# Side-chain changes in a minibinder against a Streptomyces DNA ligase

The target is a DNA ligase from Streptomyces, possibly a single domain of it.

Target sequence: MVKPGRSPYPFGGRTLWRKIRHADTTDTKVVGFVGARRRPRRLALLPDTESRPRLSAPLDAALAARIGALLADAPTTGDHRTETGETYTALATELVVEVLAGTGRHGTLTVVRAR

Starting binder, 77 residues: SAYAFQIENAIDGMRKVYRRMKGRDKRELNRLIREYRDIRRRRGSEEELRRAFRRFMSLFRRVRAAERERRRRAGLQ

A model of the two together, with the target as the first chain:
Amino acid sequence: MVKPGRSPYPFGGRTLWRKIRHADTTDTKVVGFVGARRRPRRLALLPDTESRPRLSAPLDAALAARIGALLADAPTTGDHRTETGETYTALATELVVEVLAGTGRHGTLTVVRAR
Amino acid sequence: SAYAFQIENAIDGMRKVYRRMKGRDKRELNRLIREYRDIRRRRGSEEELRRAFRRFMSLFRRVRAAERERRRRAGLQ
């Protein structure tokens, strides 16, 4: 359970959260979102090593709410599709998130925190 | 670059309403596009793209605000 004033435990395990917090991450720019702007289900991300956006894994609720607050004033720039055909809302923002490193093109983009 | 990606999306968005844009905003958009193209041609720095991005976003917000106001005054929703 999440405790006030401390790190959240969205999956009920402090051990998993500690592993994520100390894992290698890569800074990745946000270019869009899926779902509600206030609590996005996923982000559209454009890693420096790629030319096309990919969607993140689903965001946990606390992270989604925090990211939604950070995106509140970012203007949307239309609906777009990923290479796999998934639709997302593009937006213009300087927001950067940290994703777990080392996943290659088949890997899941897991967002661990917003910068 | 994500800045380049977002700039191009903003250009596309303004293209859809270009005929309705004020002349001053049309001229600024054309200026910004020329500067952006120059940055890309010479493979300019990420910081140059970031500065261009911020200018495009400032214009884009203004263009969207004007479009919303025009729709409201015309009774469109």

The site spans strands and loops of the target. Val31, Leu46, Pro53, Pro75 and Ala92 offer nonpolar surface, while Lys29 and Glu94 offer charges. The binder meets them with helices 1 and 3. Every structure and binding outcome described here is computed, not measured.

Each round starts from the best design so far, and all changes are in the binder.

## Round 1: Ala2Pro and Arg54Gly

What do proline in helix 1 and glycine in helix 3 do together?

Prediction: Computed binding goes down sharply, and the starting design stays. Ala2 rests against target Lys29, and Arg54 forms a salt bridge with target Glu94. The variant has no reliable placement. Removing that charge pair and introducing residues that tend to destabilize helices may both contribute.

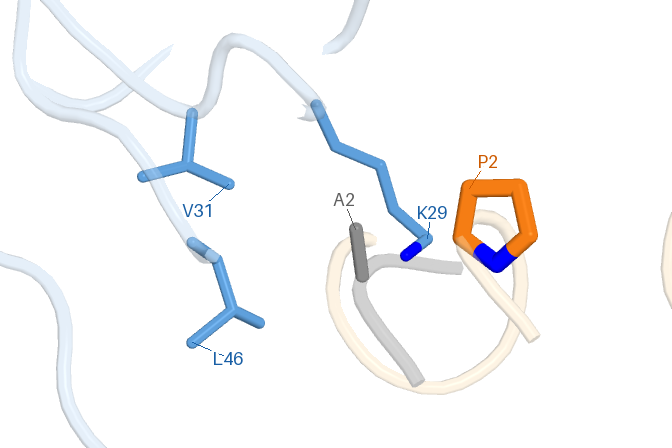
Ala2Pro near target Lys29, Val31 and Leu46, with the old side chain gray, the new one orange and target residues blue. Throughout, dashed lines are the polar contacts of just the one model drawn; only those that persist from model to model count as bonds in the text.

## Round 2: Phe53Ser, Arg54Met and Arg61Met

Can helix 3 trade a ring and two charges for serine and methionines?

Prediction: Computed binding goes far down, so the changes are dropped. Phe53 covers target Ala92, Thr93 and Glu94, and Arg54 pairs with that glutamate. Arg61 hydrogen-bonds to the target's Asp73 backbone and lies against its Pro75. The variant finds no dependable position, plausibly because serine covers little surface and methionine cannot replace arginine's polar bonds.

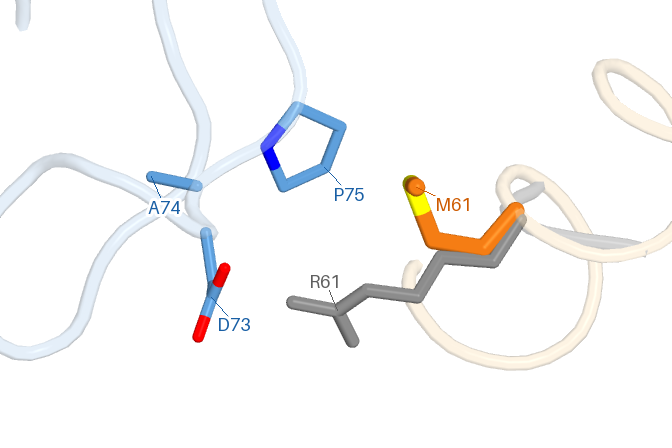
Arg61Met, laid onto the earlier design's pose, near target Asp73, Ala74 and Pro75.

## Round 3: Gln6Met

What happens when a helix 1 amide becomes a nonpolar chain of similar length?

Prediction: Computed binding goes up greatly, and Met6 is carried forward. Gln6 hydrogen-bonds to the backbone of target Val30, Leu91 and Thr93. Methionine gives up those bonds, keeps the packing against target Val31 and Ala92, and extends it to Thr93. Elsewhere, binder Arg64 leaves target Pro75. Burying an amide means stripping away its water, a cost that the hydrogen bonds here may not repay.

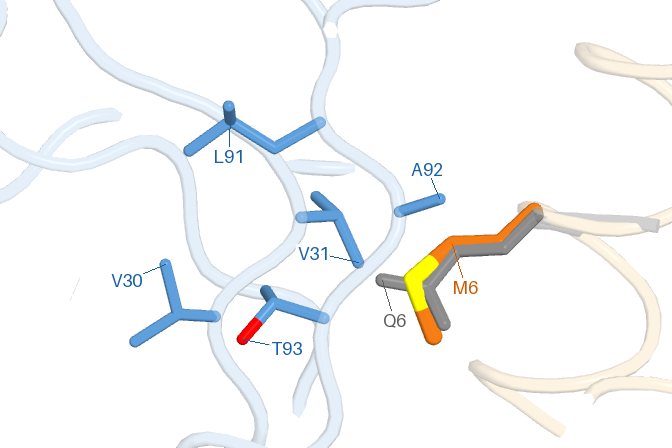
Gln6Met among target Val30, Val31, Leu91, Ala92 and Thr93.

## Round 4: Arg19Lys

Does exchanging one positive residue for another in helix 1 matter?

Prediction: Computed binding holds about steady, and Arg19 stays. Neither side chain makes lasting contact with the target, which probably explains the indifference.

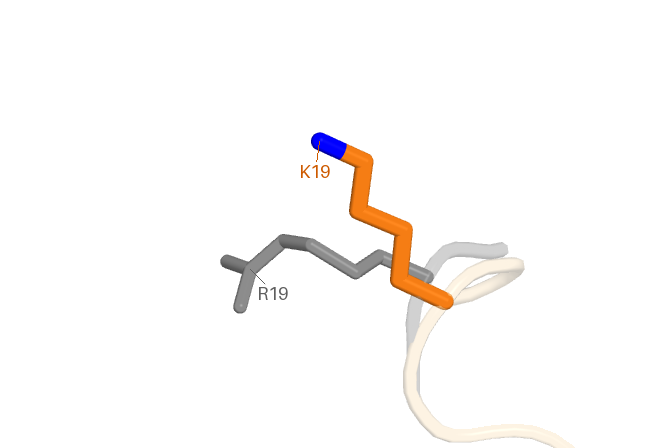
Arg19Lys, with no target residue close enough to draw.

## Round 5: Met6Arg

How does position 6 take a long, charged side chain?

Prediction: Computed binding goes down steeply, so Met6 remains. Methionine nestles against target Val31, Ala92 and Thr93, whereas the arginine variant cannot be placed with confidence. The likely problem is burying a bulky charge on a largely nonpolar patch.

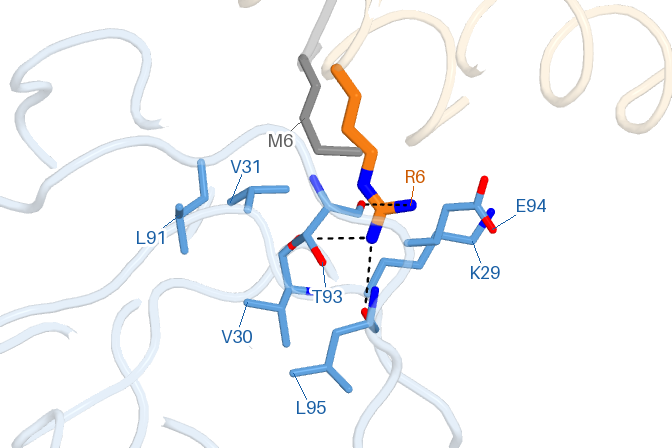
Met6Arg near target Lys29, Val31, Thr93 and Glu94.

## Round 6: Asn9Pro, Arg24Glu and Arg61Met

What follows from one change in each helix?

Prediction: The set sends computed binding far down and is discarded. In the best design so far, Asn9 touches and hydrogen-bonds to target His80, Arg61 holds the target's Asp73 backbone, and Arg24 has no steady target partner. No trustworthy pose emerges afterward. Proline may distort helix 1, compounding the loss of hydrogen bonds.

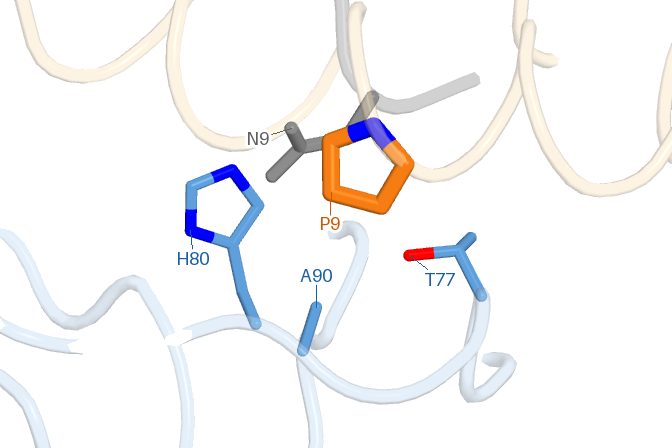
Asn9Pro beside target Thr77, His80 and Ala90.

## Round 7: Tyr3Trp, Glu46Gln and Arg61Trp

How do two tryptophans and a neutralized acid fare?

Prediction: Computed binding goes down by a wide margin, and none is kept. Trp3 retains tyrosine's contact with target Lys29 and also reaches Glu94, but Gln46 loses the salt bridge to that lysine. Trp61 stays against target Pro75 without bonding to Asp73, and binder Met6 loses target Thr93. Larger rings apparently cannot make up for the missing polar interactions.

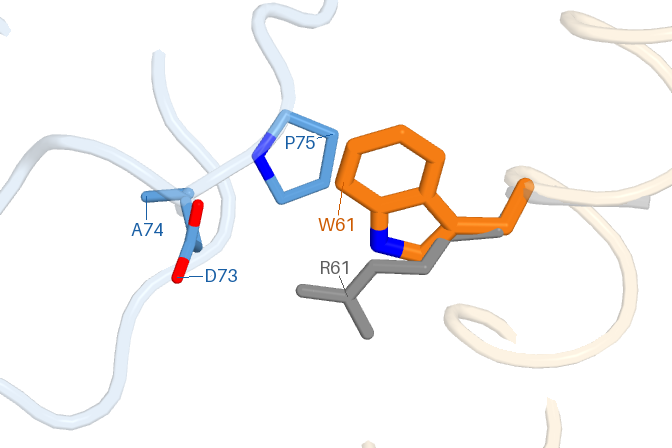
Arg61Trp beside target Asp73, Ala74 and Pro75.

## Round 8: Arg64Met

What does methionine do farther along helix 3?

Prediction: There is little change in computed binding, and Arg64 stays. Its hydrogen bond to the backbone of target Thr76 disappears, and methionine makes no persistent contact. That bond seems to be worth little, perhaps because water readily replaces it.

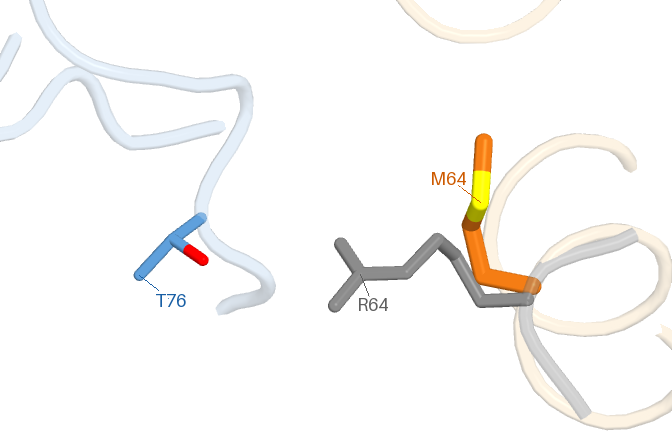
Arg64Met near target Thr76.

## Round 9: Tyr3Lys, Asn9His and Arg61Lys

What if two lysines and a histidine enter the interface?

Prediction: Computed binding goes down heavily, and the set is rejected. The original residues contact target Lys29, His80, Asp73 and Pro75, while the variant's placement is uncertain. Binder Lys3 may repel target Lys29, and Lys61 keeps arginine's charge without its reach or hydrogen-bonding geometry.

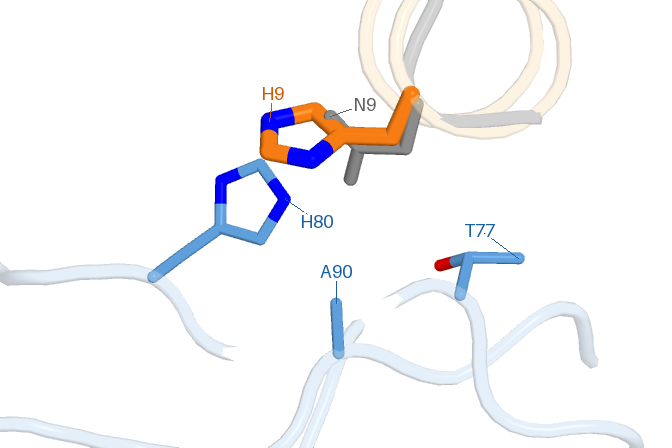
Asn9His, laid onto the earlier design's pose, near target Thr77, His80 and Ala90.

## Round 10: Ala10Val, Phe53Tyr and Arg61Glu

How do a branched side chain, an added hydroxyl and a reversed charge combine?

Prediction: Together they take computed binding far down and are dropped. Val10, like alanine, only grazes the target. Tyr53 hydrogen-bonds to the target's Thr93 backbone but no longer packs against Ala92 or Thr93, and Glu61 loses arginine's contacts. Binder Met6 trades target Ala92 and Thr93 for Lys29, while binder Lys16 bonds to the target's Thr77 backbone. The new hydrogen bonds appear a poor exchange for the lost packing and Arg61 contacts.

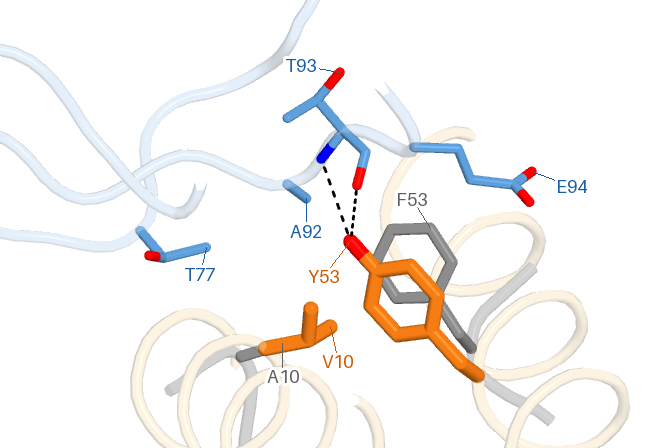
Phe53Tyr and Ala10Val near target Thr77, Ala92, Thr93 and Glu94.

## Round 11: Ser1Asp, Arg50Asp and Arg61Glu

What is the effect of three new acidic residues?

Prediction: Computed binding goes down sharply, and none is retained. Ser1 merely brushes target Leu46, but Arg50 pairs with target Glu94 and Arg61 bonds to the target's Asp73 backbone. The variant has no convincing pose, possibly because the new negative charges repel those acidic target residues.

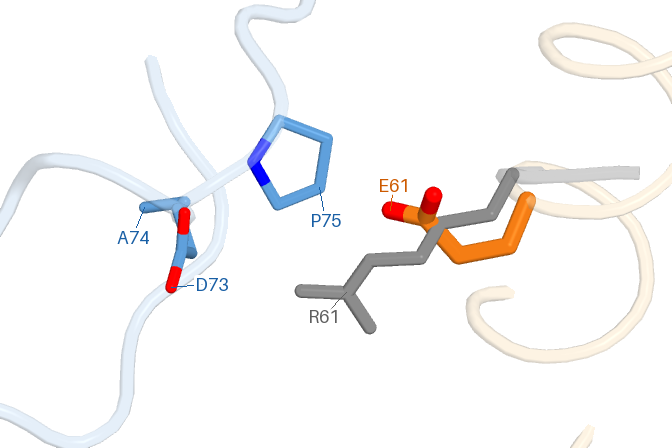
Arg61Glu near target Asp73, Ala74 and Pro75.

## Round 12: Ala2Ser, Met14Leu and Phe60Trp

What comes of a larger ring at position 60 with two helix 1 changes?

Prediction: Computed binding goes a long way down, and the set is dropped. Ala2 touches target Lys29 and Leu46, Phe60 lies on target Pro75 and Thr77, and Met14 has no stable target contact. The variant cannot be reliably positioned. Tryptophan may be too bulky, although the helix 1 changes could also be responsible.

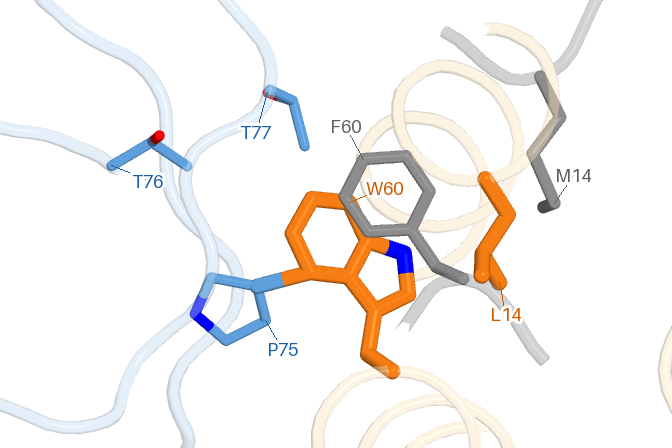
Phe60Trp and Met14Leu, with target Pro75, Thr76 and Thr77.

## Round 13: Arg19Lys, Leu29Phe and Phe60Tyr

How does tyrosine at position 60 fare alongside Lys19 and Phe29?

Prediction: Computed binding goes up, and all three changes are carried forward. Tyr60 preserves the ring's packing against target Pro75 and Thr77 and adds a hydrogen bond to the Thr76 backbone, a plausible source of the gain. Positions 19 and 29 have no steady target contact before or after. Arg19Lys alone is neutral, but Phe29 in helix 2 could help through the binder's fold.

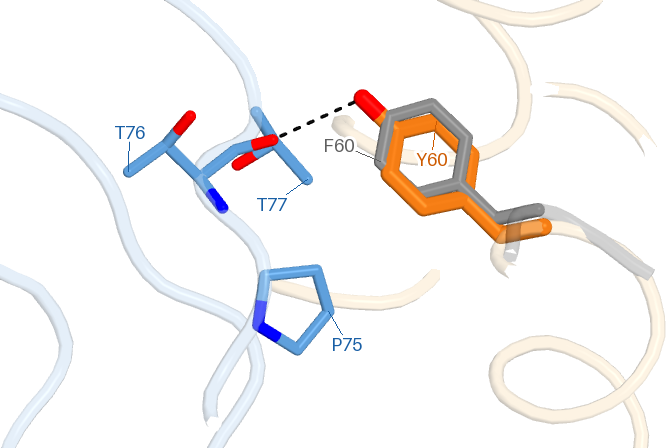
Phe60Tyr beside target Pro75, Thr76 and Thr77.

## Round 14: Ala10Met and Arg64Met

What do methionines at positions 10 and 64 bring?

Prediction: With this pair computed binding goes up, and both are kept. Ala10 scarcely reaches target Thr77, whereas Met10 packs against target Ala92. Binder Met57 also gains contact with target Pro75, while Met64 gives up the bond to target Thr76. Since Arg64Met alone is neutral in round 8, the gain probably comes from Met10 filling space at the interface.

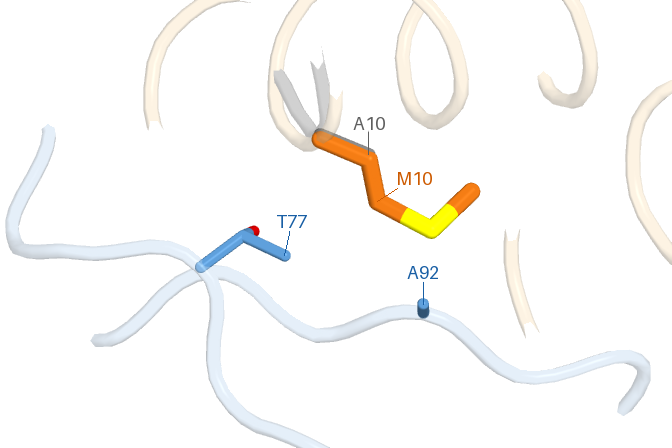
Ala10Met near target Thr77 and Ala92.

## Round 15: Tyr3Ile, Phe53Ile and Arg61Tyr

What if two rings become isoleucines and an arginine becomes a ring?

Prediction: Computed binding goes down steeply, and the best design so far stands. Tyr3 leans on target Lys29, Phe53 spans target Ala92 to Glu94, and Arg61 engages target Asp73 and Pro75. No clear pose survives the changes. Isoleucine may not reproduce a ring's broad face, nor tyrosine the arginine's backbone bond.

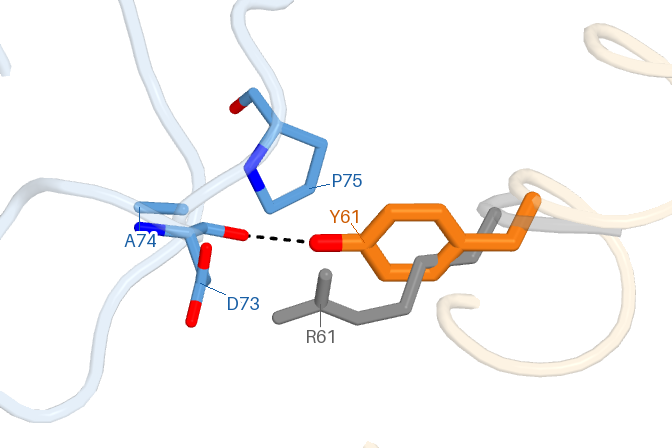
Arg61Tyr near target Asp73, Ala74 and Pro75.

## Round 16: Asn9Tyr, Met10Leu and Tyr60Asn

What happens when helix 1 gains a ring and a leucine while helix 3 trades a ring for an amide?

Prediction: Computed binding goes far down, and the changes are discarded. Tyr9 keeps contact with target Thr77 and His80, adds Ala90 and Leu91, and hydrogen-bonds to Tyr88 instead of His80. Leu10 touches target Pro75 as well as Ala92. However, Asn60 only skims target Pro75, binder Arg61 loses its contacts, and binder Phe5 leaves target Val31. These losses seem to outweigh the new contacts.

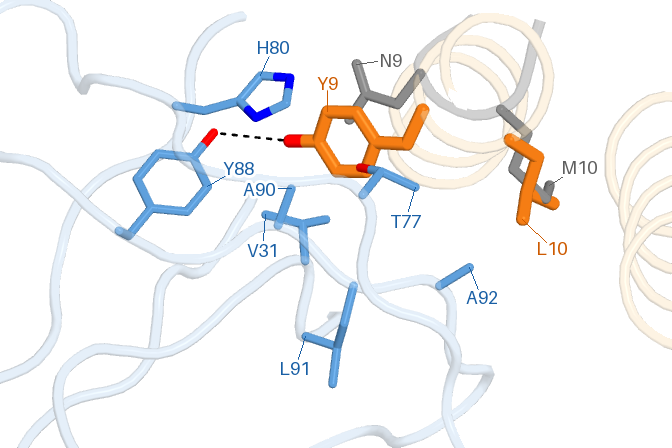
Asn9Tyr and Met10Leu near target Thr77, His80, Tyr88, Ala90, Leu91 and Ala92.

## The resulting design

The best design overall comes from round 14 and carries Gln6Met, Ala10Met, Arg19Lys, Leu29Phe, Phe60Tyr and Arg64Met. Its computed binding is far above that of the start, and its interface is predicted with confidence.

Final sequence: SAYAFMIENMIDGMRKVYKRMKGRDKREFNRLIREYRDIRRRRGSEEELRRAFRRFMSLYRRVMAAERERRRRAGLQ

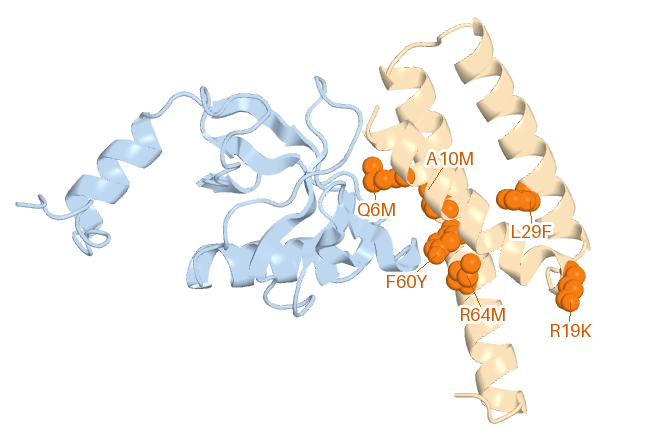
The whole final complex, with the target pale blue, the binder pale orange and side chains that differ from the start as orange spheres.

## What this target wants from a binder

The predictions favor nonpolar packing around target Val31 and Ala92, supplied by binder Phe5, Met6, Met10, Phe53 and Met57. The clearest evidence is at position 6, where methionine far outperforms glutamine and arginine. At position 60, they favor a ring against target Pro75 and Thr77, probably best a tyrosine that also bonds to the backbone.

Around this center, the favored designs keep binder Tyr3 and Glu46 at target Lys29, Asn9 at target His80, Arg50 and Arg54 at target Glu94, and Arg61 at the target's Asp73 backbone. Every variant lacking Arg61 has much weaker predicted binding, though each also carries other changes. Binder positions 19 and 64 tolerate the replacements tried.

The predictions argue against arginine at position 6 and, less directly, against helix-breaking residues, removing or reversing paired charges, and gaining new contacts at the expense of established packing.